# Antibody Fv design against a 3-hydroxyisobutyrate dehydrogenase-like protein

The target is the 3-hydroxyisobutyrate dehydrogenase-like NAD-binding domain-containing protein from an Alphaproteobacteria bacterium.

Target sequence: MGNLQHVGPVGAGHAMKALNNYVSAAGLLASFQALATAKDAGISPETFIKVINSSTGRNNTTEVKLEKFVLPETFNSGFALQLMAKDVNIARELIETAGYTTPVTPALAACLDSAVSALGQEADHTALYSYVTDKPDAESLDK

Starting Fv, with its heavy and light chains each numbered sequentially: VH: QVQLLESGAVLARPGTSVKISCKASGFDVSDYAMHWVKQRPGQGLEWIGGNDPNLVLIMYDPKFQGRVTITADTSTSTVFMELSSLRSEDTAVYYCAREQNYSLKYWGQGTLVTVSS VL: DIQMTQSPSSLSASVGDRVTITCKASQDIHGYLSWYQQKPEKAPKSLIYYTNTLLDGVPSRFSGSGSGTDYTLTISSLQPEDFATYYCLQFVDILRTFGGGTKVEIK

A model of the two together, with the target as the first chain:
């Protein structure tokens, strides 16, 4: 991979950035839900990461972000959740304008927007884990 | 404790090349986009190019395309910019900078390159 | 390329004045704009990212606003240390572009 000055027509670089972050954000959310669920099922985070990275579910979140920012609970990747949410909303508009609509795209965008509201404008994007894993107290759970 | 330390001032002749280093400390250079910025004496800031770690791309402003090469050596935590076919208008201070949150948050001290015959 | 037109190119102001600097983009940049301060013989310092989010340690007298193509940096009450040149930078495109700069001088 070297210098790639021509990605496509005018605006293609903007589109590529937004679409990459859409794919990355989908993997981020899914990986966080999967890790949280695995832990509740008695699977250690170390085992979860080892297995998924040897399997077809592997993605940037499982290969980099879980061990580096999530398990240590530092949430300090240096990229803000609000910026990821903005990128995903731009990608949603591009996808919908191109006619490739599904329920997933708006649901992901809405989830990130809600997480930004809950966590604040300065939250790291890996802090999405805290939003995903925030459970109501036991008194409010319907058993 | 993020620090960027650039190499020293350079005096160069027209038509030659210069390679400037930017040694990083306090972070992993593979985790952040690194950029280079030019400033001629008494003039504004001009973006030269940078990488994007999310897209595995190195991008150059068209004004420098073909004359500039940005590289990195992760083992020494150092980023480089090489500018070839030097001209008098390349006399400037050259900054390296680290991107965070779509801004150039940390800056090197600048490297003066003087191109004279 | 997205062009950034910054105005004014220079201004004179007194301590305590409200100062407003604008950047206009040639196309919608979706709030992907950052602001920088540069003093003579020094590297630039980042002030604001994503239109209006102040970096840690930046005084609250600095604020950013705008949307679409039009963005503004405001210094609510100018202090002696604020005499400097200010730049905007768009980050919407992978080819980044600075505004031309605004020099804020003592009146």
């Amino acid at each position: 991979m070297g210098n790639l000055q021509h990605v496509g027509p005018v605006g293609a670089g903007h589109a590529m950035k937004a679409l990459n972050n859409y794919v990355s954000a989908a993997g981020l959310l899914a990986s966080f839900q999967a890790l949280a669920t695995a832990k509740d099922a008695g699977i250690s985070p170390e085992t979860f990461i080892k297995v998924i990275n040897s399997s077809t579910g592997r993605n940037n979140t499982t290969e980099v972000k879980l061990e580096k920012f999530v398990l240590p609970e530092t949430f300090n990747s240096g990229f803000a959740l609000q910026l990821m949410a903005k990128d995903v909303n731009i990608a949603r508009e591009l996808i919908e304008t191109a006619g490739y609509t599904t329920p997933v795209t708006p649901a992901l965008a809405a989830c990130l927007d809600s997480a930004v509201s809950a966590l604040g404008q300065e939250a790291d994007h890996t802090a999405l884990y805290s939003y995903v894993t925030d459970k109501p107290d036991a008194e409010s759970l319907d058993k | 404790q993020v620090q960027l330390l650039e190499s020293g001032a350079v005096l160069a002749r027209p038509g030659t090349s210069v390679k400037i280093s930017c040694k990083a400390s306090g972070f992993d250079v593979s985790d952040y986009a690194m950029h280079w910025v030019k400033q001629r004496p008494g003039q504004g800031l001009e973006w030269i190019g940078g990488n994007d770690p999310n897209l595995v791309l190195i991008m150059y402003d068209p004004k420098f395309q073909g004359r500039v090469t940005i590289t990195a050596d992760t083992s020494t935590s150092t980023v480089f910019m090489e500018l070839s076919s030097l001209r008098s208008e390349d006399t400037a201070v050259y900054y390296c900078a680290r991107e965070q949150n779509y801004s150039l948050k940390y800056w090197g001290q600048g490297t003066l390159v003087t191109v004279s015959s | 390329d997205i062009q950034m037109t910054q105005s004014p190119s220079s201004l004179s102001a007194s301590v305590g004045d409200r100062v407003t600097i604008t950047c206009k983009a040639s196309q919608d940049i979706h709030g992907y704009l950052s602001w920088y301060q540069q003093k003579p013989e020094k590297a630039p310092k980042s002030l604001i990212y994503y239109t209006n989010t102040l970096l840690d340690g930046v005084p609250s007298r600095f604020s950013g606003s705008g949307s679409g193509t039009d963005y503004t940096l405001t210094i609510s009450s100018l202090q002696p240390e604020d005499f400097a040149t200010y730049y905007c930078l768009q980050f919407v495109d992978i080819l980044r572009t600075f505004g031309g700069g605004t020099k804020v001088e003592i009146k």

All structures and effects described here come from computational prediction, not measurement, and real binding may differ.

Mutant 1. The replacement is heavy N101K, in CDR-H3, where the asparagine hydrogen-bonds to the backbone of target A80 and rests against A80 and L83. Predicted binding is greatly weakened relative to the running best, here the starting design. The mutant cannot be placed reliably on the target. A long, charged lysine probably cannot stand in for a short amide so close to the target backbone.

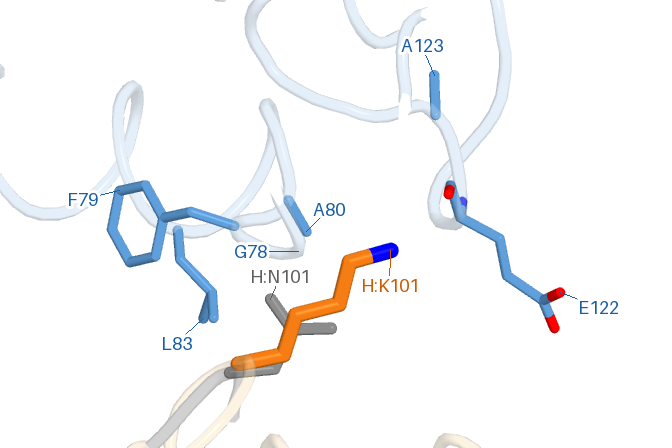
Heavy N101K laid onto the starting pose, with the old side chain in gray, the new one in orange and target residues, including A80 and L83, in blue. These views use one predicted model apiece and draw its polar contacts as dashes; the discussion ignores those that don't recur across predictions.

Mutant 2. Heavy Q100D, N101H and Y102E change CDR-H3 together. Heavy Q100 lies against target G78, and heavy N101 meets A80 and L83. Heavy Y102 sits among target K17, F79, L83 and D87, hydrogen-bonding to N21 and D87. With these replacements, computed binding comes out far weaker than for the running best. No dependable pose emerges, so the loss cannot be traced to one contact.

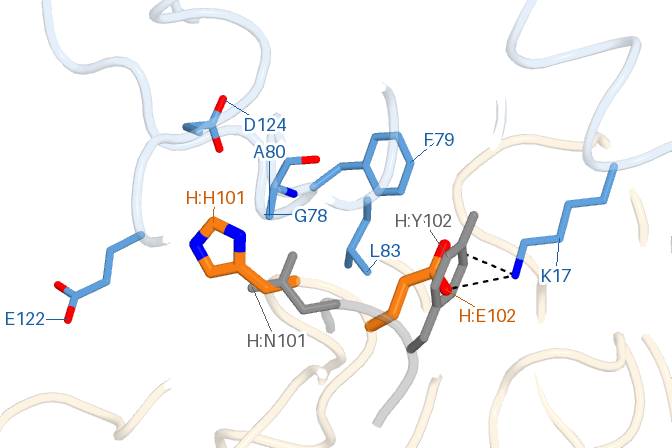
Heavy Y102E and N101H, with target K17, F79, A80 and L83.

Mutant 3. Heavy L55W, M59Q and N101Y come with light Y32W. Heavy L55 contacts target K17 and N20, heavy M59 grazes L4, and heavy N101 bonds to A80. Light Y32 lies on target K86 and I90 and hydrogen-bonds to D87. The set is predicted to strongly disfavor binding, and the pose is uncertain. The larger rings may crowd the interface, though none is tested alone.

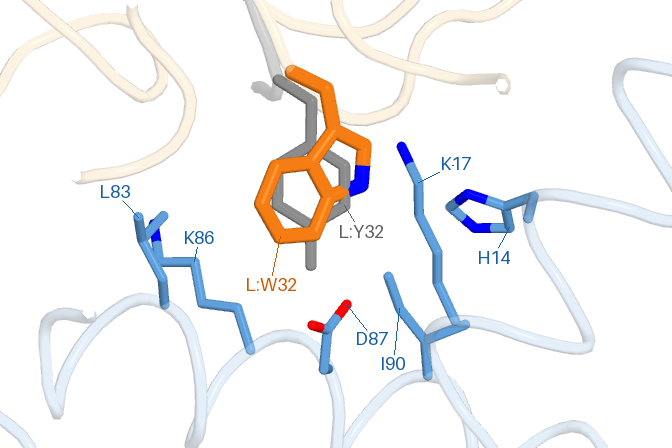
Light Y32W, with target K86, D87 and I90.

Mutant 4. Light Y50A, in CDR-L2, removes a ring that presses on target L83 and K86. Predicted binding is improved, and this mutant becomes the running best. The alanine only brushes target Q82 and L83, so added contact does not explain the gain. One possibility is that a small residue lets the neighboring side chains settle better against this target helix.

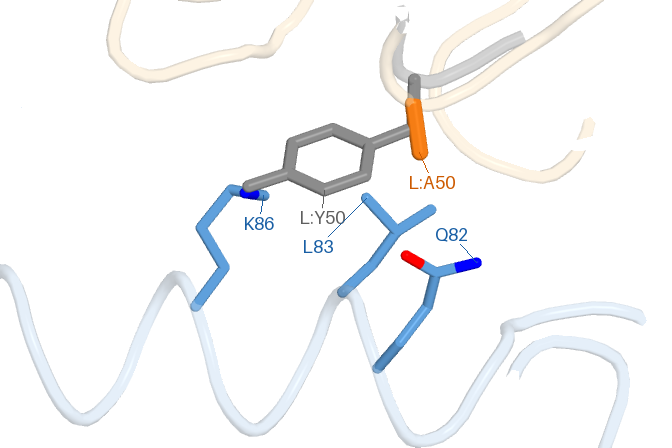
Light Y50A, with target Q82, L83 and K86.

Mutant 5. Heavy Y32F and D52V are combined with light G31Y and I94T. Heavy Y32 hydrogen-bonds to the backbone of target S77, and heavy D52 forms a salt bridge with target K17. Light G31 skims target K86, and light I94 rests on target G13. Modelled binding comes out far weaker than for the running best. The hydrogen bond and salt bridge disappear, while light Y31 leans on K86 and light T94 stays on G13. The lost polar contacts are the likeliest cause.

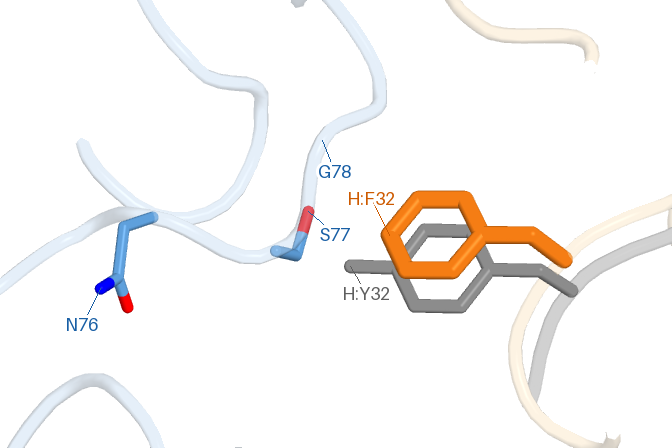
Heavy Y32F, with target N76, S77 and G78.

Mutant 6. Heavy Q100N and Y102E are joined by light T53N. The old residues respectively touch target G78, fill the space between target K17 and D87, and hydrogen-bond to target Q82. The combination is expected to disfavor binding. Light N53 keeps the Q82 bond, and heavy N100 loosens on G78. Heavy E102 pairs with K17 but loses the tyrosine's hydrogen bonds and puts a negative charge beside D87. That probably outweighs gains elsewhere, including a salt bridge from heavy D28 to target K68.

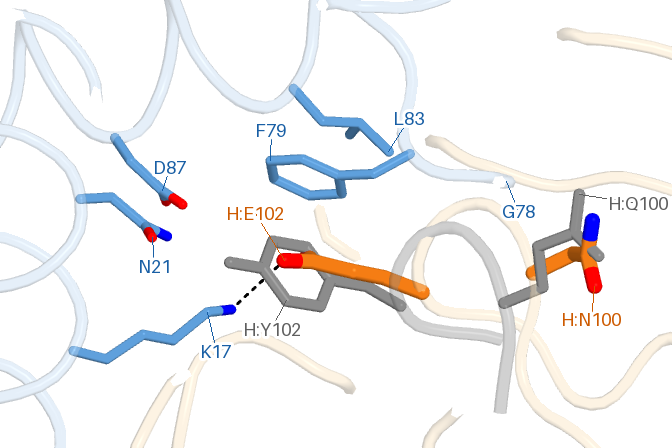
Heavy Y102E and Q100N, with target K17, N21, G78 and D87.

Mutant 7. Heavy L55G, heavy Y102N and light Y32V all shrink side chains. In the running best, the leucine lies on target M16 and N20, and both tyrosines hydrogen-bond to target D87. Predicted binding is weakened. Heavy G55 makes no lasting contact, heavy N102 retains only target L83, and light V32 scarcely reaches L83 and K86. The Fv shifts and finds other contacts, which apparently do not make up for losing its hold on D87.

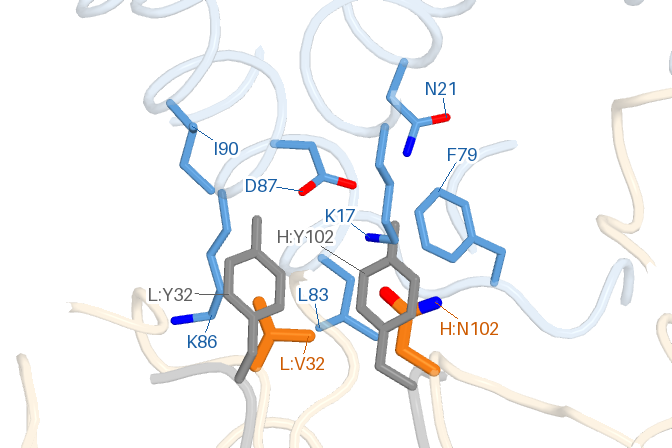
Heavy Y102N and light Y32V, with target L83, K86 and D87.

Mutant 8. Heavy Y32F, heavy D52G and light G31S alter residues that respectively bond to the target S77 backbone, pair with target K17 and graze target K86. With these replacements, computed binding comes out weaker than for the running best. The serine adds no real contact, and the S77 bond and K17 salt bridge are gone. Mutant 5 shares these losses, which suggests that at least one matters, without showing which.

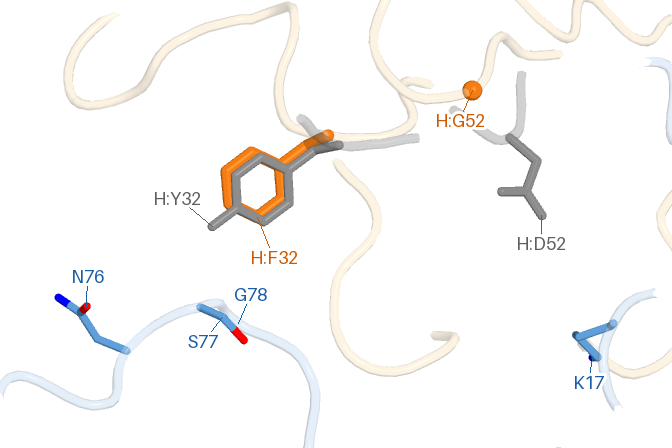
Heavy Y32F and D52G, with target K17 and S77.

Mutant 9. Heavy Y102K changes only the tyrosine that lies against target K17, F79 and L83 and bonds to N21 and D87. This replacement is predicted to strongly disfavor binding. The lysine still touches F79 and L83 and forms a salt bridge with D87, but it loses N21 and sits near the positive K17. This mirrors the glutamate in mutant 6. With opposite charges flanking the site, either charge meets a repelling neighbor, so a neutral ring with a hydroxyl seems the better fit.

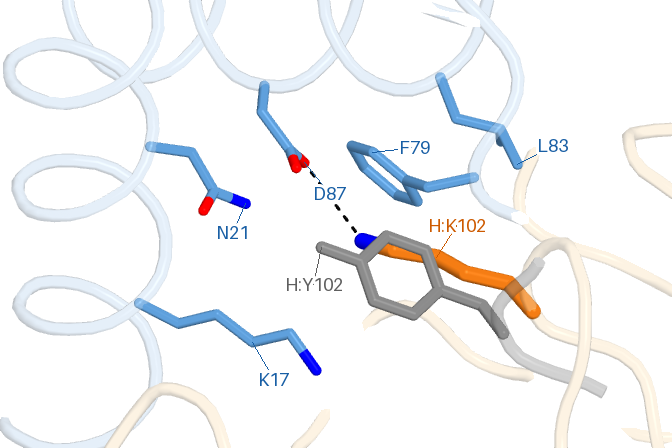
Heavy Y102K, with target K17, N21, F79, L83 and D87.

Mutant 10. Light A50L enlarges a residue that only brushes target Q82 and L83. Modelled binding is weakened relative to the running best. The leucine lies against target Q82, L83 and K86, but light Y49 loses its packing with L83 and light T53 its bond to Q82. Since tyrosine also fares worse than alanine, bulk here appears to cost more than its own contacts return.

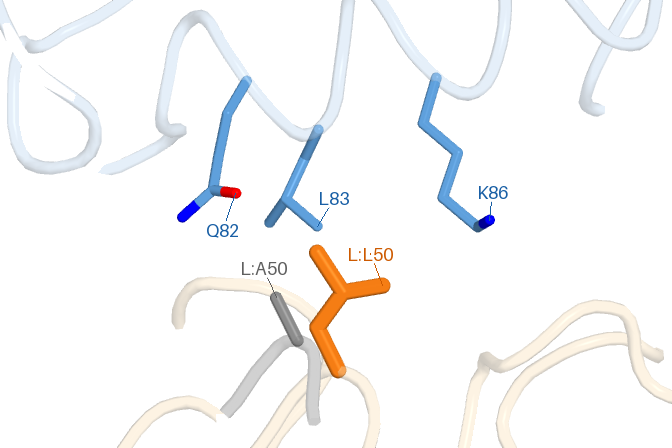
Light A50L, with target Q82, L83 and K86.

Mutant 11. The replacements are light Y49L, N52S and L54F. The framework tyrosine rests on target L83, while the asparagine and leucine of CDR-L2 just reach target Q121 and E122. Together the changes are expected to disfavor binding. Light L49 hardly meets L83, the other new residues make no stable contact, and the pose moves. Losing the ring on L83 is a plausible cause, though it is not isolated.

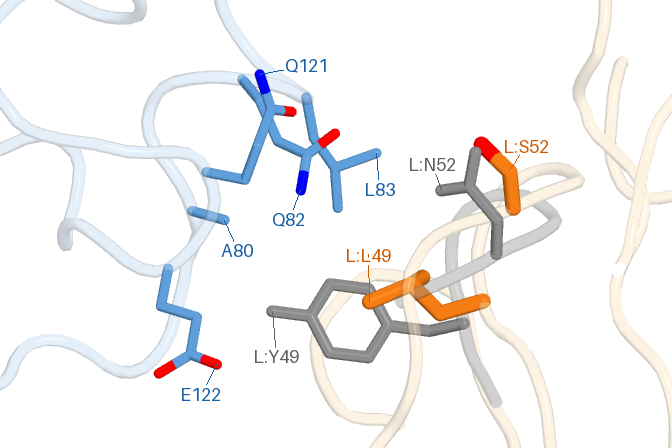
Light Y49L and N52S, with target L83, Q121 and E122.

Mutant 12. Heavy V56A accompanies light I94L and R96N. Heavy V56 has no lasting target contact, light I94 rests on target G13, and light R96 holds a positive charge near target K17. Predicted binding is improved, and all three replacements enter the running best. Light L94 stays on G13, light N96 and heavy A56 stand clear of the target, and the backbone of light V92 regains a hydrogen bond to target H14 seen in the starting design. Relief of repulsion with K17 is the likeliest reason, but the other replacements may contribute.

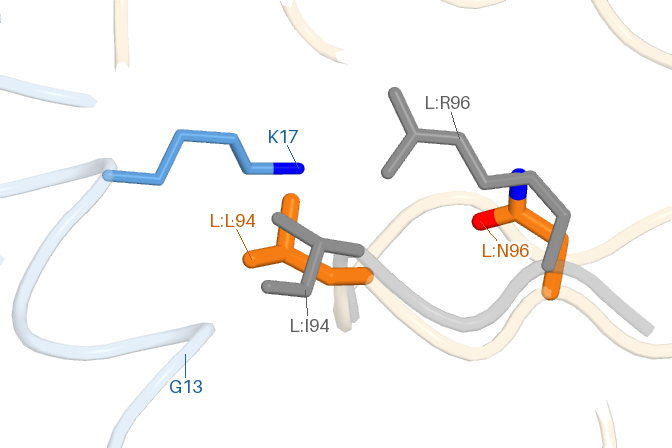
Light I94L and R96N, with target G13 and K17.

Mutant 13. Heavy Y102I comes with light G31Q and L94D. The tyrosine bonds to target N21 and D87, the glycine grazes target K86, and the leucine covers target G13. Computed binding comes out far weaker than for the running best. Heavy I102 keeps target F79 and L83, but its side chain cannot hydrogen-bond. Light Q31 gains a bond to K86, light D94 loosens on G13, and the light F91 backbone loses its bond to target K17. Hydrophobic contact alone is probably insufficient at heavy 102, although the aspartate may share the blame.

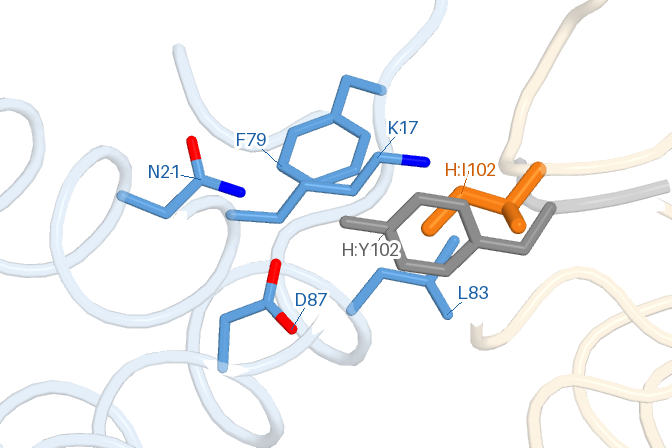
Heavy Y102I, with target N21, F79, L83 and D87.

Mutant 14. Heavy Y102E is combined with light A50Y, T53N and L94F. The old tyrosine spans target K17 to D87, the alanine and threonine meet target Q82, and the leucine lies on target G13. The set is predicted to strongly disfavor binding. There is no trustworthy pose from which to read contacts, but the result agrees with the earlier signs against charge at heavy 102 and bulk at light 50.

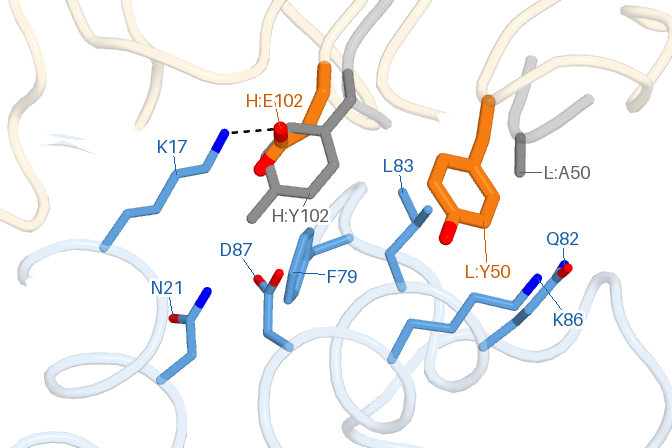
Heavy Y102E and light A50Y, with target K17, Q82, L83 and D87.

Mutant 15. Heavy N54D, Q100N and K105A are joined by light H30K. Heavy N54 skims target N20, heavy Q100 lies on target G78, and heavy K105 has no stable contact. Light H30 rests on target I90 and bonds through its backbone to K86. Predicted binding is improved, and all four replacements enter the running best. Heavy D54 forms a salt bridge with target K17, heavy D52 regains its own, and heavy D28 pairs with target K68. Heavy N100 keeps G78, and light K30 keeps the backbone bond but leaves I90. The light F91 bond to K17 is lost. Better charge pairing around K17 probably helps, though no replacement is tested separately.

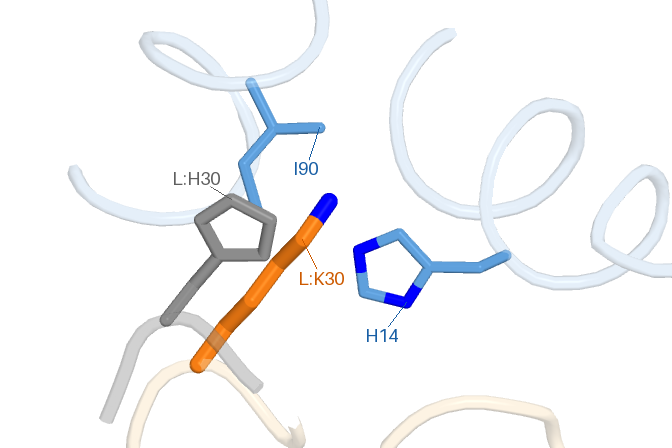
Light H30K, with target H14 and I90.

Mutant 16. Light L95V shortens a CDR-L3 residue that has no lasting contact with the target. Modelled binding comes out about equal to that of the running best, which keeps its leucine. The valine does not engage the target either, which probably explains the lack of effect.

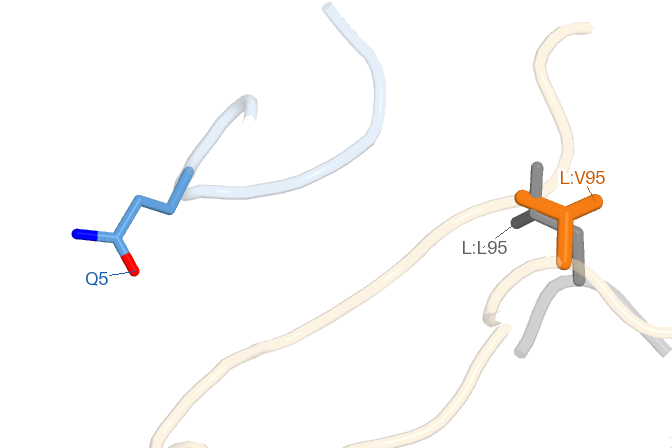
Light L95V, with target Q5.

The best design overall is mutant 15, which carries heavy N54D, V56A, Q100N and K105A with light H30K, Y50A, I94L and R96N. It is predicted to bind far better than the starting design, and its interface is modelled with confidence.

Final sequence: VH: QVQLLESGAVLARPGTSVKISCKASGFDVSDYAMHWVKQRPGQGLEWIGGNDPDLALIMYDPKFQGRVTITADTSTSTVFMELSSLRSEDTAVYYCARENNYSLAYWGQGTLVTVSS VL: DIQMTQSPSSLSASVGDRVTITCKASQDIKGYLSWYQQKPEKAPKSLIYATNTLLDGVPSRFSGSGSGTDYTLTISSLQPEDFATYYCLQFVDLLNTFGGGTKVEIK

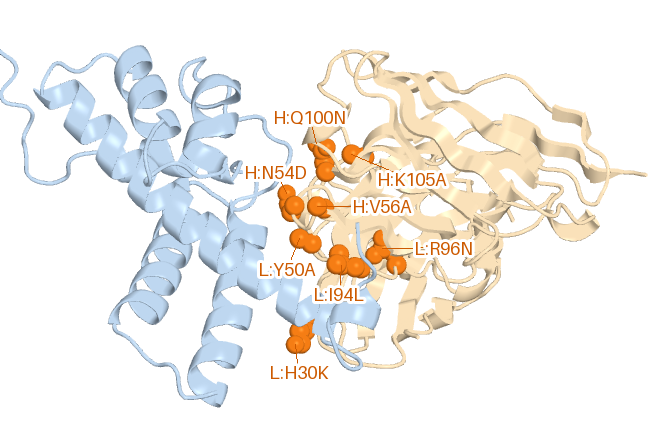
The final complex, with the target in pale blue, the binder in pale orange and the side chains that differ from the start as orange spheres.

The predictions favor a binder built around the target's L83 and D87. Heavy 102 is best as tyrosine, with its ring against target F79 and L83 and hydrogen bonds to N21 and D87. Every mutant that replaces it fares worse, although only lysine is tested alone. Beside it, heavy N101 offers a short amide to the target A80 backbone. Light Y32 on target D87, light Y49 on target L83 and heavy Y32 on the target S77 backbone also appear worth keeping, on evidence from combined replacements.

Around target K17, the predictions favor acidic residues at heavy 52 and 54 and a neutral residue at light 96, again judging from combinations. Heavy D28 and D31 similarly meet target K68. Light 50 is best kept small, as alanine. The changes to avoid are a charge or the loss of the ring at heavy 102, larger side chains at heavy 101 or light 50, and an added positive charge beside target K17.